Redesigning a minibinder against a Streptomyces XRE family transcriptional regulator

The target is an XRE family transcriptional regulator from Streptomyces: MAAPAFTPDGGSEAPTSPLGALSQLVQDHLDTGISLRRLGERATDPETGESISWQYFQKLVKNPPASPPDPAQMRALAAALGKPYRRIQEAAAKQWLQFEASELAGYDEDVRIIVAHLAGKTASDKRRWRRMIEAEEQAIREVDE

The starting minibinder: SKKKSLKVIKAIAMFTLDFLDLIEEGEYTDEDEKELAKKAARKIAKILGGDVDGSDKEQSIFKILQQIIKFLKAAN

Here is the predicted structure of the unmutated complex.
């Protein structure tokens, strides 16, 4: 039986996909017929001018680096793949932020999303988030809801 | 249970913000980052029903927070 739209590792054992989530976004784009060269041509961070090469895309699908992309590289990936930056951050968190312990079972996806989301915020946005979290905790403590 | 899960998520968000502040300052040591993670792990372990410093629950959460640190260092 062919795998579902993802390529699971045969389906009887738990669980690692042969491609991590960001690598899979790249492979899905290549599967539409775009070349590595065209992805590399598009892969420039509009904020800094930093680019990533077509070889980086090849590494992501063939032998991913041990470290996730940095923010300029994530913006360049977003440009190349035509995805919002937030989608690239979430995929990177899913690929490189792996939890081995089960103490946060049931929270792990929410944790990945929150961590990726905050990592991309400006200093003023981070201060606003801090204030909002603190205010919500105070309100919850005062109201039994 | 709904209050407990919200407290855990908020504790992880505050830990993430605190660590991103350390990155922005640029003058932190390995000991500073470990101490931040240990403090957050104790807080989260207490929310989840652990009462003893150094518990298996606290140590498991500490490892998760170290993996968050590793991701944040690479992504920033």
């Amino acid at each position: 039986m062919a795998a579902p739209a993802f390529t699971p590792d045969g389906g009887s054992e738990a669980p690692t996909s042969p491609l991590g989530a960001l690598s899979q976004l790249v492979q899905d784009h290549l599967d539409t017929g775009i070349s590595l060269r065209r992805l590399g041509e598009r892969a420039t961070d509009p904020e800094t001018g930093e680019s990533i090469s077509w070889q980086y895309f090849q590494k992501l699908v063939k032998n991913p680096p041990a470290s996730p992309p940095d923010p300029a590289q994530m913006r360049a990936l977003a440009a190349a793949l035509g995805k919002p930056y937030r989608r690239i951050q979430e995929a990177a968190a899913k690929q490189w932020l792996q939890f081995e312990a089960s103490e946060l079972a049931g929270y792990d996806e929410d944790v990945r999303i929150i961590v990726a989301h905050l990592a991309g915020k400006t200093a003023s946005d981070k201060r606003r988030w801090r204030r909002m979290i603190e205010a919500e905790e105070q309100a919850i403590r005062e109201v039994d809801e | 249970s709904k209050k407990k899960s919200l407290k855990v998520i908020k504790a992880i968000a505050m830990f993430t913000l605190d660590f991103l502040d350390l990155i922005e300052e640029g003058e932190y040591t390995d000991e500073d980052e470990k101490e931040l993670a240990k403090k957050a792990a104790r807080k989260i372990a207490k929310i989840l029903g652990g009462d003893v410093d150094g518990s298996d629950k606290e140590q498991s959460i500490f490892k998760i927070l170290q993996q968050i640190i590793k991701f944040l260092k690479a992504a920033n």

All structures and effects on binding described here are inferred by computation, not measured.

1. L20->P/I68->V is predicted to be strongly deleterious. In the starting design, the binder's L20 on helix 1 rests against the target's L118, A119 and K126, while I68 on helix 3 meets the target's L97, F99 and V115. The variant has no reliable bound structure. Proline probably distorts the helix, and valine offers less nonpolar surface, but their effects cannot be separated. The starting sequence remains the working design.

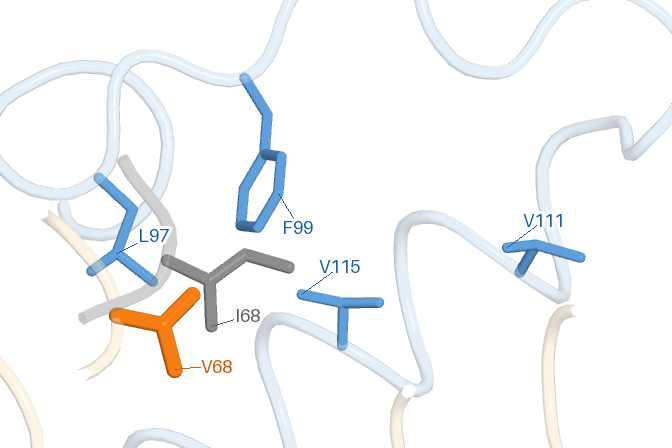
I68->V near target residues L97, F99, V111 and V115, with the old side chain in gray, the new one in orange and the target's residues in blue. Throughout, dashed lines are the polar contacts of just the one model drawn; the text goes by what most predictions agree on, which may be fewer bonds.

2. I9->N/D18->S, both on helix 1, is predicted to be neutral. Isoleucine lies against the target's Y107 and D110, whereas asparagine hydrogen-bonds to D110 and touches I114. Serine gives up the aspartate's salt bridge to the target's R130. The changes may offset each other, or each may matter little. Neither is kept.

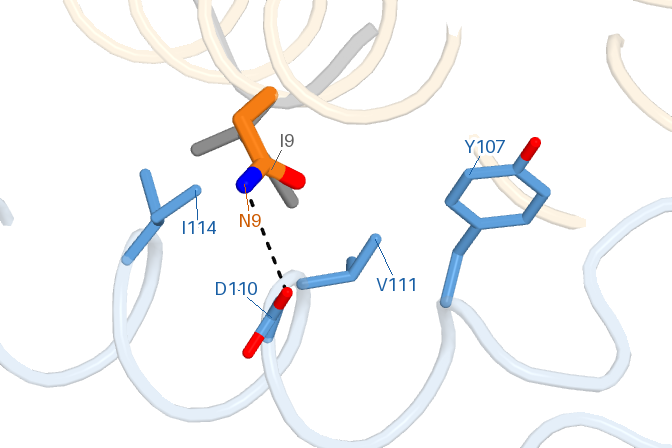
I9->N beside the target's Y107, D110, V111 and I114.

3. With K3->N/F71->L, the design is less likely to bind, by the model. The binder's K3, early in helix 1, forms a salt bridge with the target's D144, and F71 on helix 3 sits against the target's A92, A93 and L97. The variant cannot be placed with confidence. Losing either the charge or the aromatic ring could be responsible, and the working design keeps both.

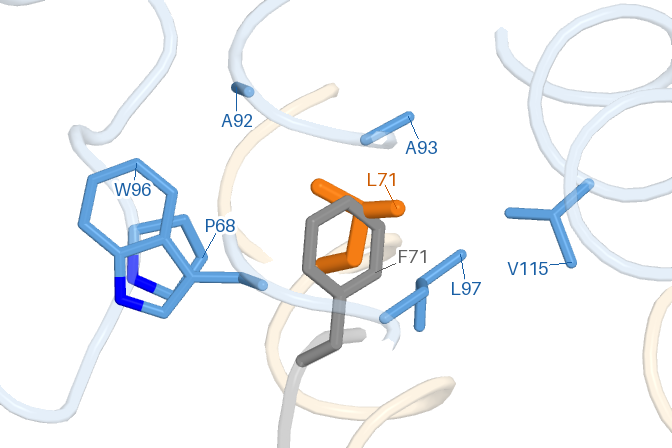
F71->L among the target's A92, A93, W96 and L97.

4. The helix 3 variant S60->F/Q67->Y is expected to be a weaker binder. The original serine touches the target's E103, and the glutamine hydrogen-bonds to the target backbone at Q98. Where the new rings would lie is uncertain, but they may be too bulky for sites that held slimmer polar side chains. The variant is set aside.

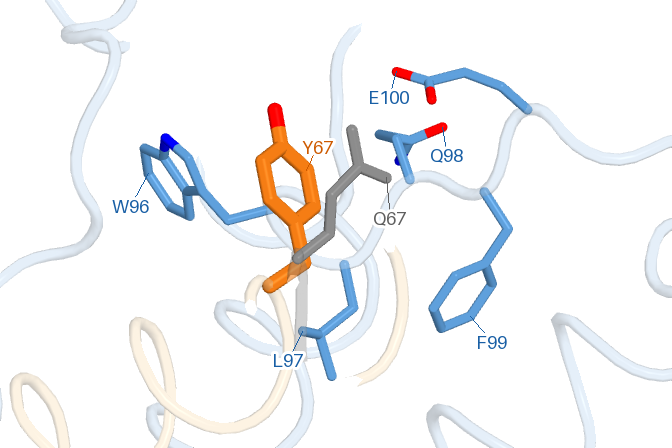
Q67->Y alongside the target's L97, Q98, F99 and E100.

5. D21->Y/I64->F leaves the design about as likely to bind, by the model. On helix 1, tyrosine trades a salt bridge with the target's R130 for contact with its K126. On helix 3, phenylalanine keeps the target's F99 and L104 as neighbors and reaches V111 instead of A101. The binder's K3 also loses its salt bridge to the target's D144, while K4 gains one to the target's D110. These exchanges appear to balance, and the working design is unchanged.

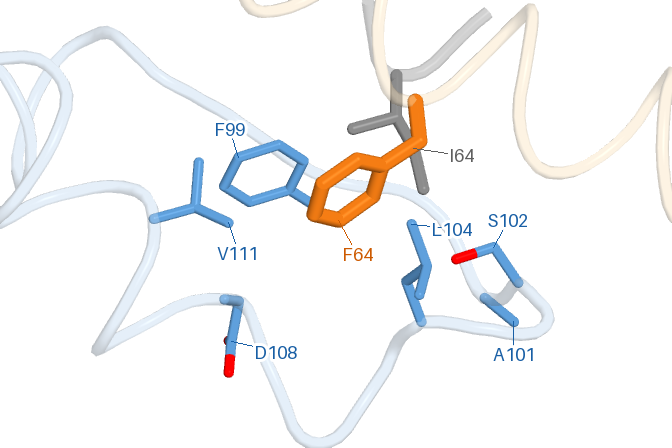
I64->F with the target's F99, A101, L104 and V111.

6. L6->E/F71->Y is predicted to be strongly beneficial. Tyrosine retains the phenylalanine's contacts with the target's A92, A93 and L97, adds P68, W96 and V115, and hydrogen-bonds to the backbone of A93. On helix 1, L6 has no stable partner, and the glutamate replacing it lies near the target's E136, where like charges should repel. A hydroxyl anchoring the ring in a nonpolar pocket is therefore the likelier explanation, although the pair does not isolate it. Both replacements enter the working design.

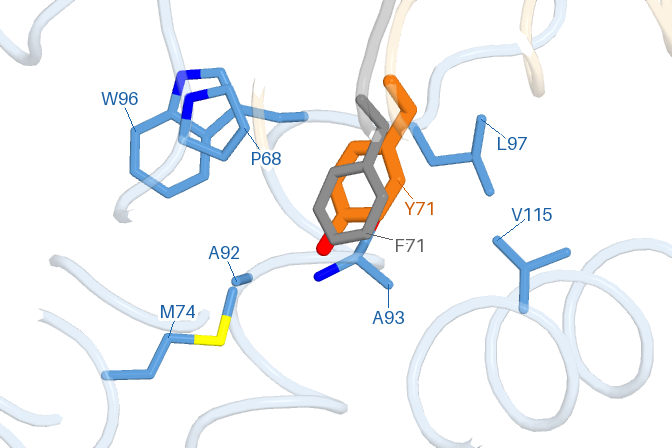
F71->Y surrounded by the target's P68, A92, A93, W96, L97 and V115.

7. A weaker binder is expected from K10->M/L17->Q, both on helix 1. Methionine loses the lysine's salt bridge to the target's E136 but lies along I133, E136 and E137. At binder position 17, glutamine stays near the target's L118, K126 and R130, losing contact with W129 and a backbone hydrogen bond to R130. A polar amide may be a poor substitute for leucine in this largely nonpolar setting. Neither replacement is adopted.

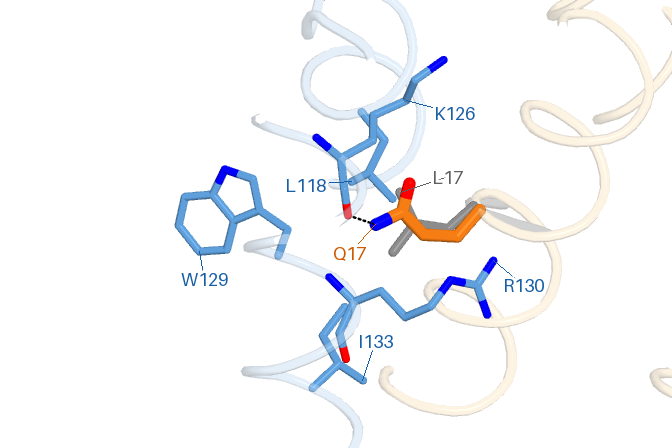
L17->Q next to the target's L118, K126, W129 and R130.

8. A13->V/Y71->E makes the design far less likely to bind, by the model. The binder's A13 on helix 1 only grazes the target's I114, L118 and I133, while Y71 fills the pocket around the target's A93, W96 and L97. No dependable complex emerges. Glutamate probably pays heavily for bringing a charge into that pocket, and the branched valine may crowd its neighbors or weaken the helix. The working design stands.

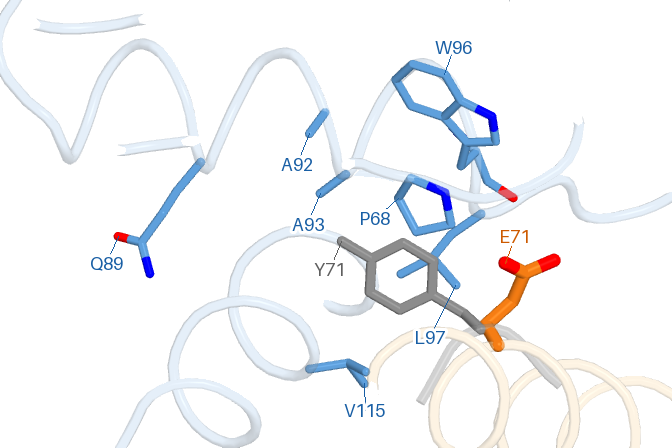
Y71->E amid the target's P68, A92, A93, W96 and L97.

9. K10->L/L72->Y is predicted to be deleterious. Leucine gives up the salt bridge to the target's E136 while touching I133, E136 and E137. On helix 3, tyrosine keeps the old contact with the target's V115, hydrogen-bonds to its backbone and reaches A119. The binder's E6 and K7 also come to rest on the target's I140. These mostly added contacts do not explain the result, and the pair is dropped.

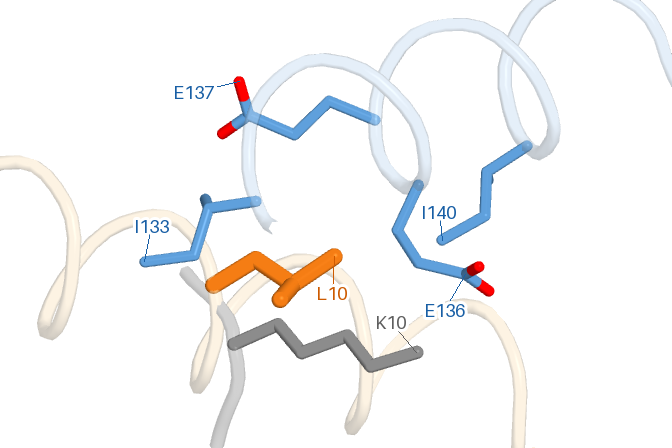
K10->L facing the target's I133, E136, E137 and I140.

10. M14->A/K57->Y is expected to give a weaker binder. Methionine on helix 1 spans the target's R130, I133 and E134, whereas alanine scarcely reaches R130. Lysine on helix 3 forms a salt bridge with the target's E103, which tyrosine only brushes. Both the lost packing and the lost charge pairing plausibly contribute, and the working design retains M14 and K57.

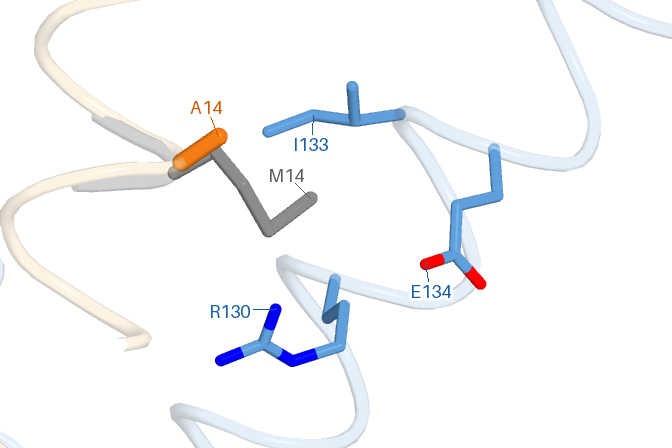
M14->A opposite the target's R130, I133 and E134.

11. By the model, I12->K/A74->Y is much less likely to bind. The binder's I12 on helix 1 contacts the target's V111, and A74 near the end of helix 3 contacts the target's P68. The variant's position on the target is uncertain. Burying lysine against a hydrophobic surface would probably be costly, and tyrosine may be too large for the alanine's site. Neither is carried forward.

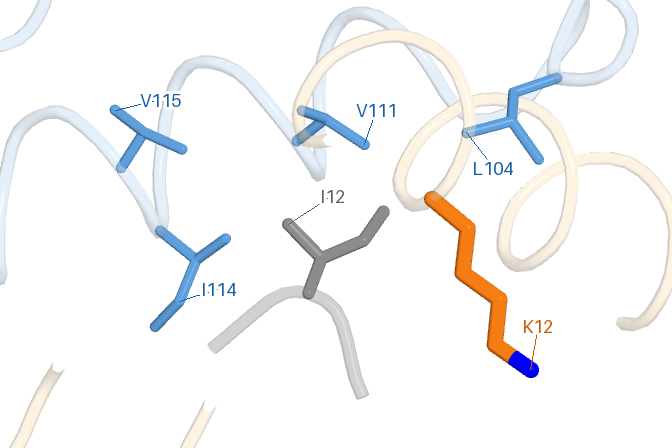
I12->K, overlaid on the working design's pose, near the target's L104, V111, I114 and V115.

12. L17->F/L72->I is predicted to be highly deleterious. Phenylalanine preserves the leucine's contacts with the target's L118, K126, W129 and R130 and adds I133, while isoleucine still touches the target's V115. The contacts alone do not account for the decline. Shape may matter, since a rigid ring or a branch close to the backbone can strain a site that suits leucine. Both leucines stay.

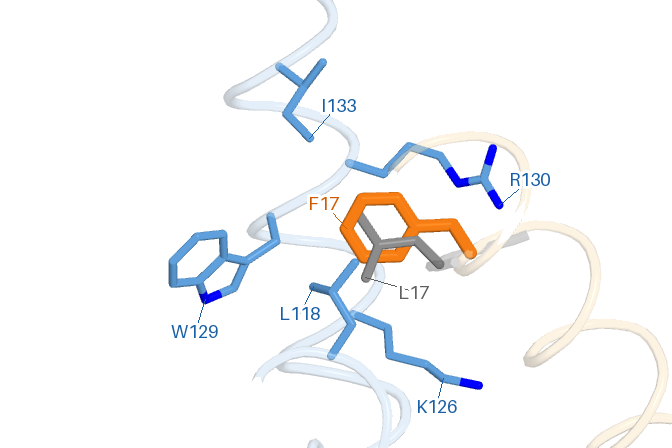
L17->F against the target's L118, K126, W129, R130 and I133.

13. I64->T/A74->W is expected to be a much weaker binder. Threonine remains against the target's F99 and L104 and adds a hydrogen bond to S102, while tryptophan, like alanine, touches the target's P68. The binder's K57 loses its salt bridge to the target's E103. The new hydrogen bond may not repay that loss, the reduced hydrophobic surface or the bulk of tryptophan. The variant is discarded.

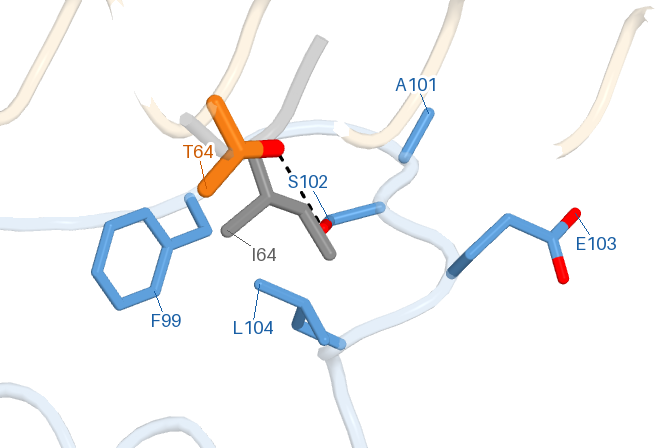
I64->T close to the target's F99, S102, E103 and L104.

14. I9->Q/L20->P is predicted to be severely deleterious. In the working design, I9 touches the target's D110, and L20 its L118 and K126. The variant yields no trustworthy bound arrangement. Since an amide at position 9 is tolerated in variant 2, and proline at position 20 also appears in variant 1, disruption of helix 1 is the more probable cause. Proline lacks the backbone hydrogen that a helix uses for bonding. The working design is unchanged.

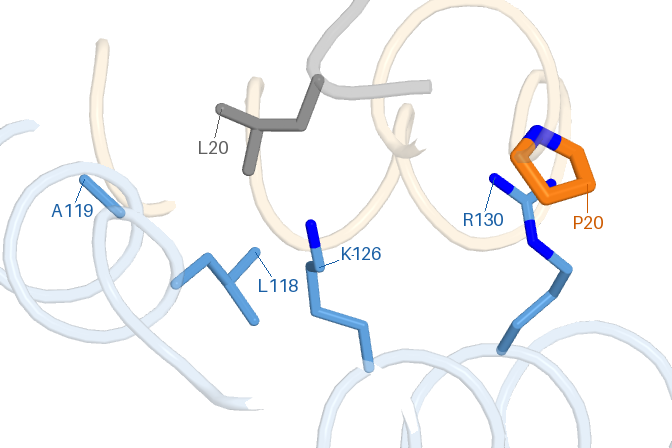
L20->P, overlaid on the working design's pose, with the target's L118, A119, K126 and R130.

15. With D18->S/A75->I, the design is more likely to bind, by the model. Serine again gives up the salt bridge to the target's R130. At the end of helix 3, isoleucine takes over the alanine's contact with the target's P68, and elsewhere the binder's I9 gains contact with the target's V111. Because D18->S is also part of a neutral pair in variant 2, fuller coverage of the proline ring by isoleucine is a plausible, though unproven, source of the gain. Both replacements join the working design.

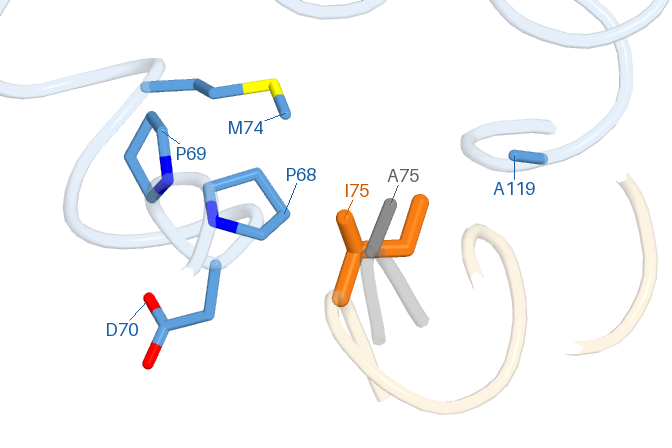
A75->I near the target's P68, P69, D70 and M74.

16. A weaker binder is expected from L48->Y/A74->V. Leucine on helix 2 leans on the target's Y107, whereas tyrosine instead contacts the target's E103 and hydrogen-bonds to its backbone. Valine keeps the alanine's contact with the target's P68. Leaving Y107 may be costly, or binder position 74 may favor a small residue, as variants 11 and 13 also suggest. The pair is not kept.

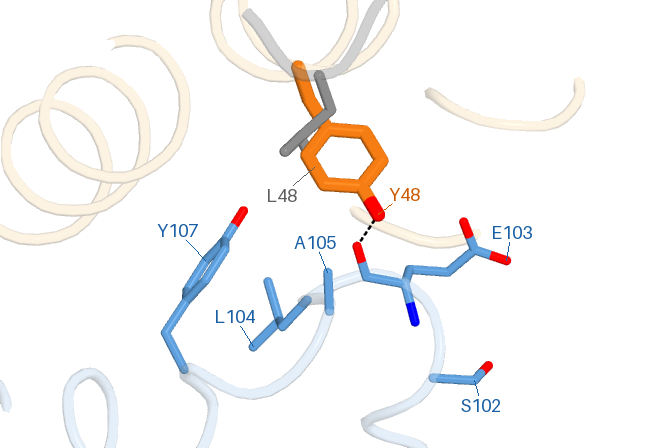
L48->Y beside the target's E103, L104 and Y107.

17. K10->L/Q67->E is predicted to be beneficial. In the current working design, lysine touches only the target's I133, while leucine extends across I133, E136 and E137. Glutamate rests on the target's F99 as glutamine does, and the binder's K7 gains contact with the target's I140. Broader packing along this target helix may explain the improvement. That would implicate L72->Y in variant 9, although both the accompanying replacement and the background differ. Both replacements are carried forward.

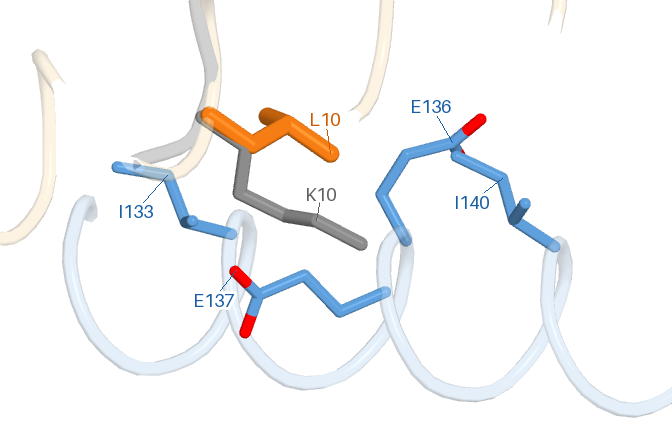
K10->L along the target's I133, E136, E137 and I140.

The best design overall is variant 17, which carries L6->E/K10->L/D18->S/Q67->E/F71->Y/A75->I. It is expected to be a much stronger binder than the starting design, and its interface is predicted with confidence.

Its sequence: SKKKSEKVILAIAMFTLSFLDLIEEGEYTDEDEKELAKKAARKIAKILGGDVDGSDKEQSIFKILQEIIKYLKAIN

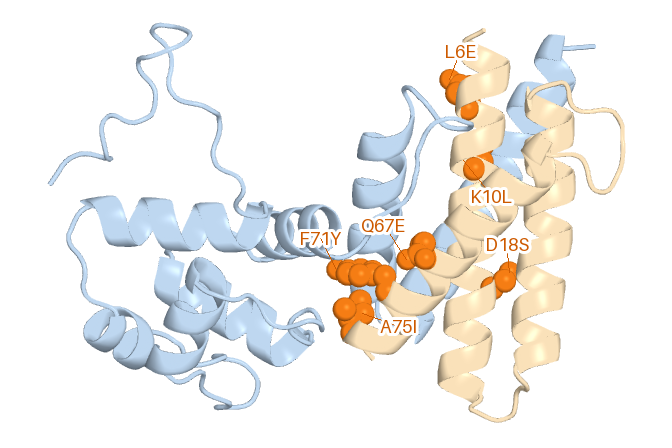
The whole final complex, with the target in pale blue, the binder in pale orange and the side chains that differ from the start as orange spheres.

For this target, the predictions favor a hydrophobic face built from binder helices 1 and 3. On helix 3, they favor tyrosine at position 71, with its ring among the target's P68, A92, W96 and L97 and a hydrogen bond to the backbone of A93. The binder's I64, I68 and L72 cover the target's L97, F99, L104 and V115, while a small A74 and a larger I75 meet its P68. On helix 1, the favored side chains are nonpolar and nonaromatic: L10 and M14 around the target's I133, I12 on its V111, and L17 and L20 around its L118.

Complementary charges border this face, with the binder's K3 and K7 paired to the target's D144, K57 to its E103, D21 to its R130 and E24 to its K126. Not every salt bridge appears necessary, since the one from binder position 18 is given up along the way. Although every replacement is judged as part of a pair, the predictions argue against proline within helix 1, charge at positions 12 and 71, an amide or ring at 17, and extra bulk at 74. They reward side chains that suit the shape and polarity of their site more consistently than those that simply add a contact or a hydrogen bond.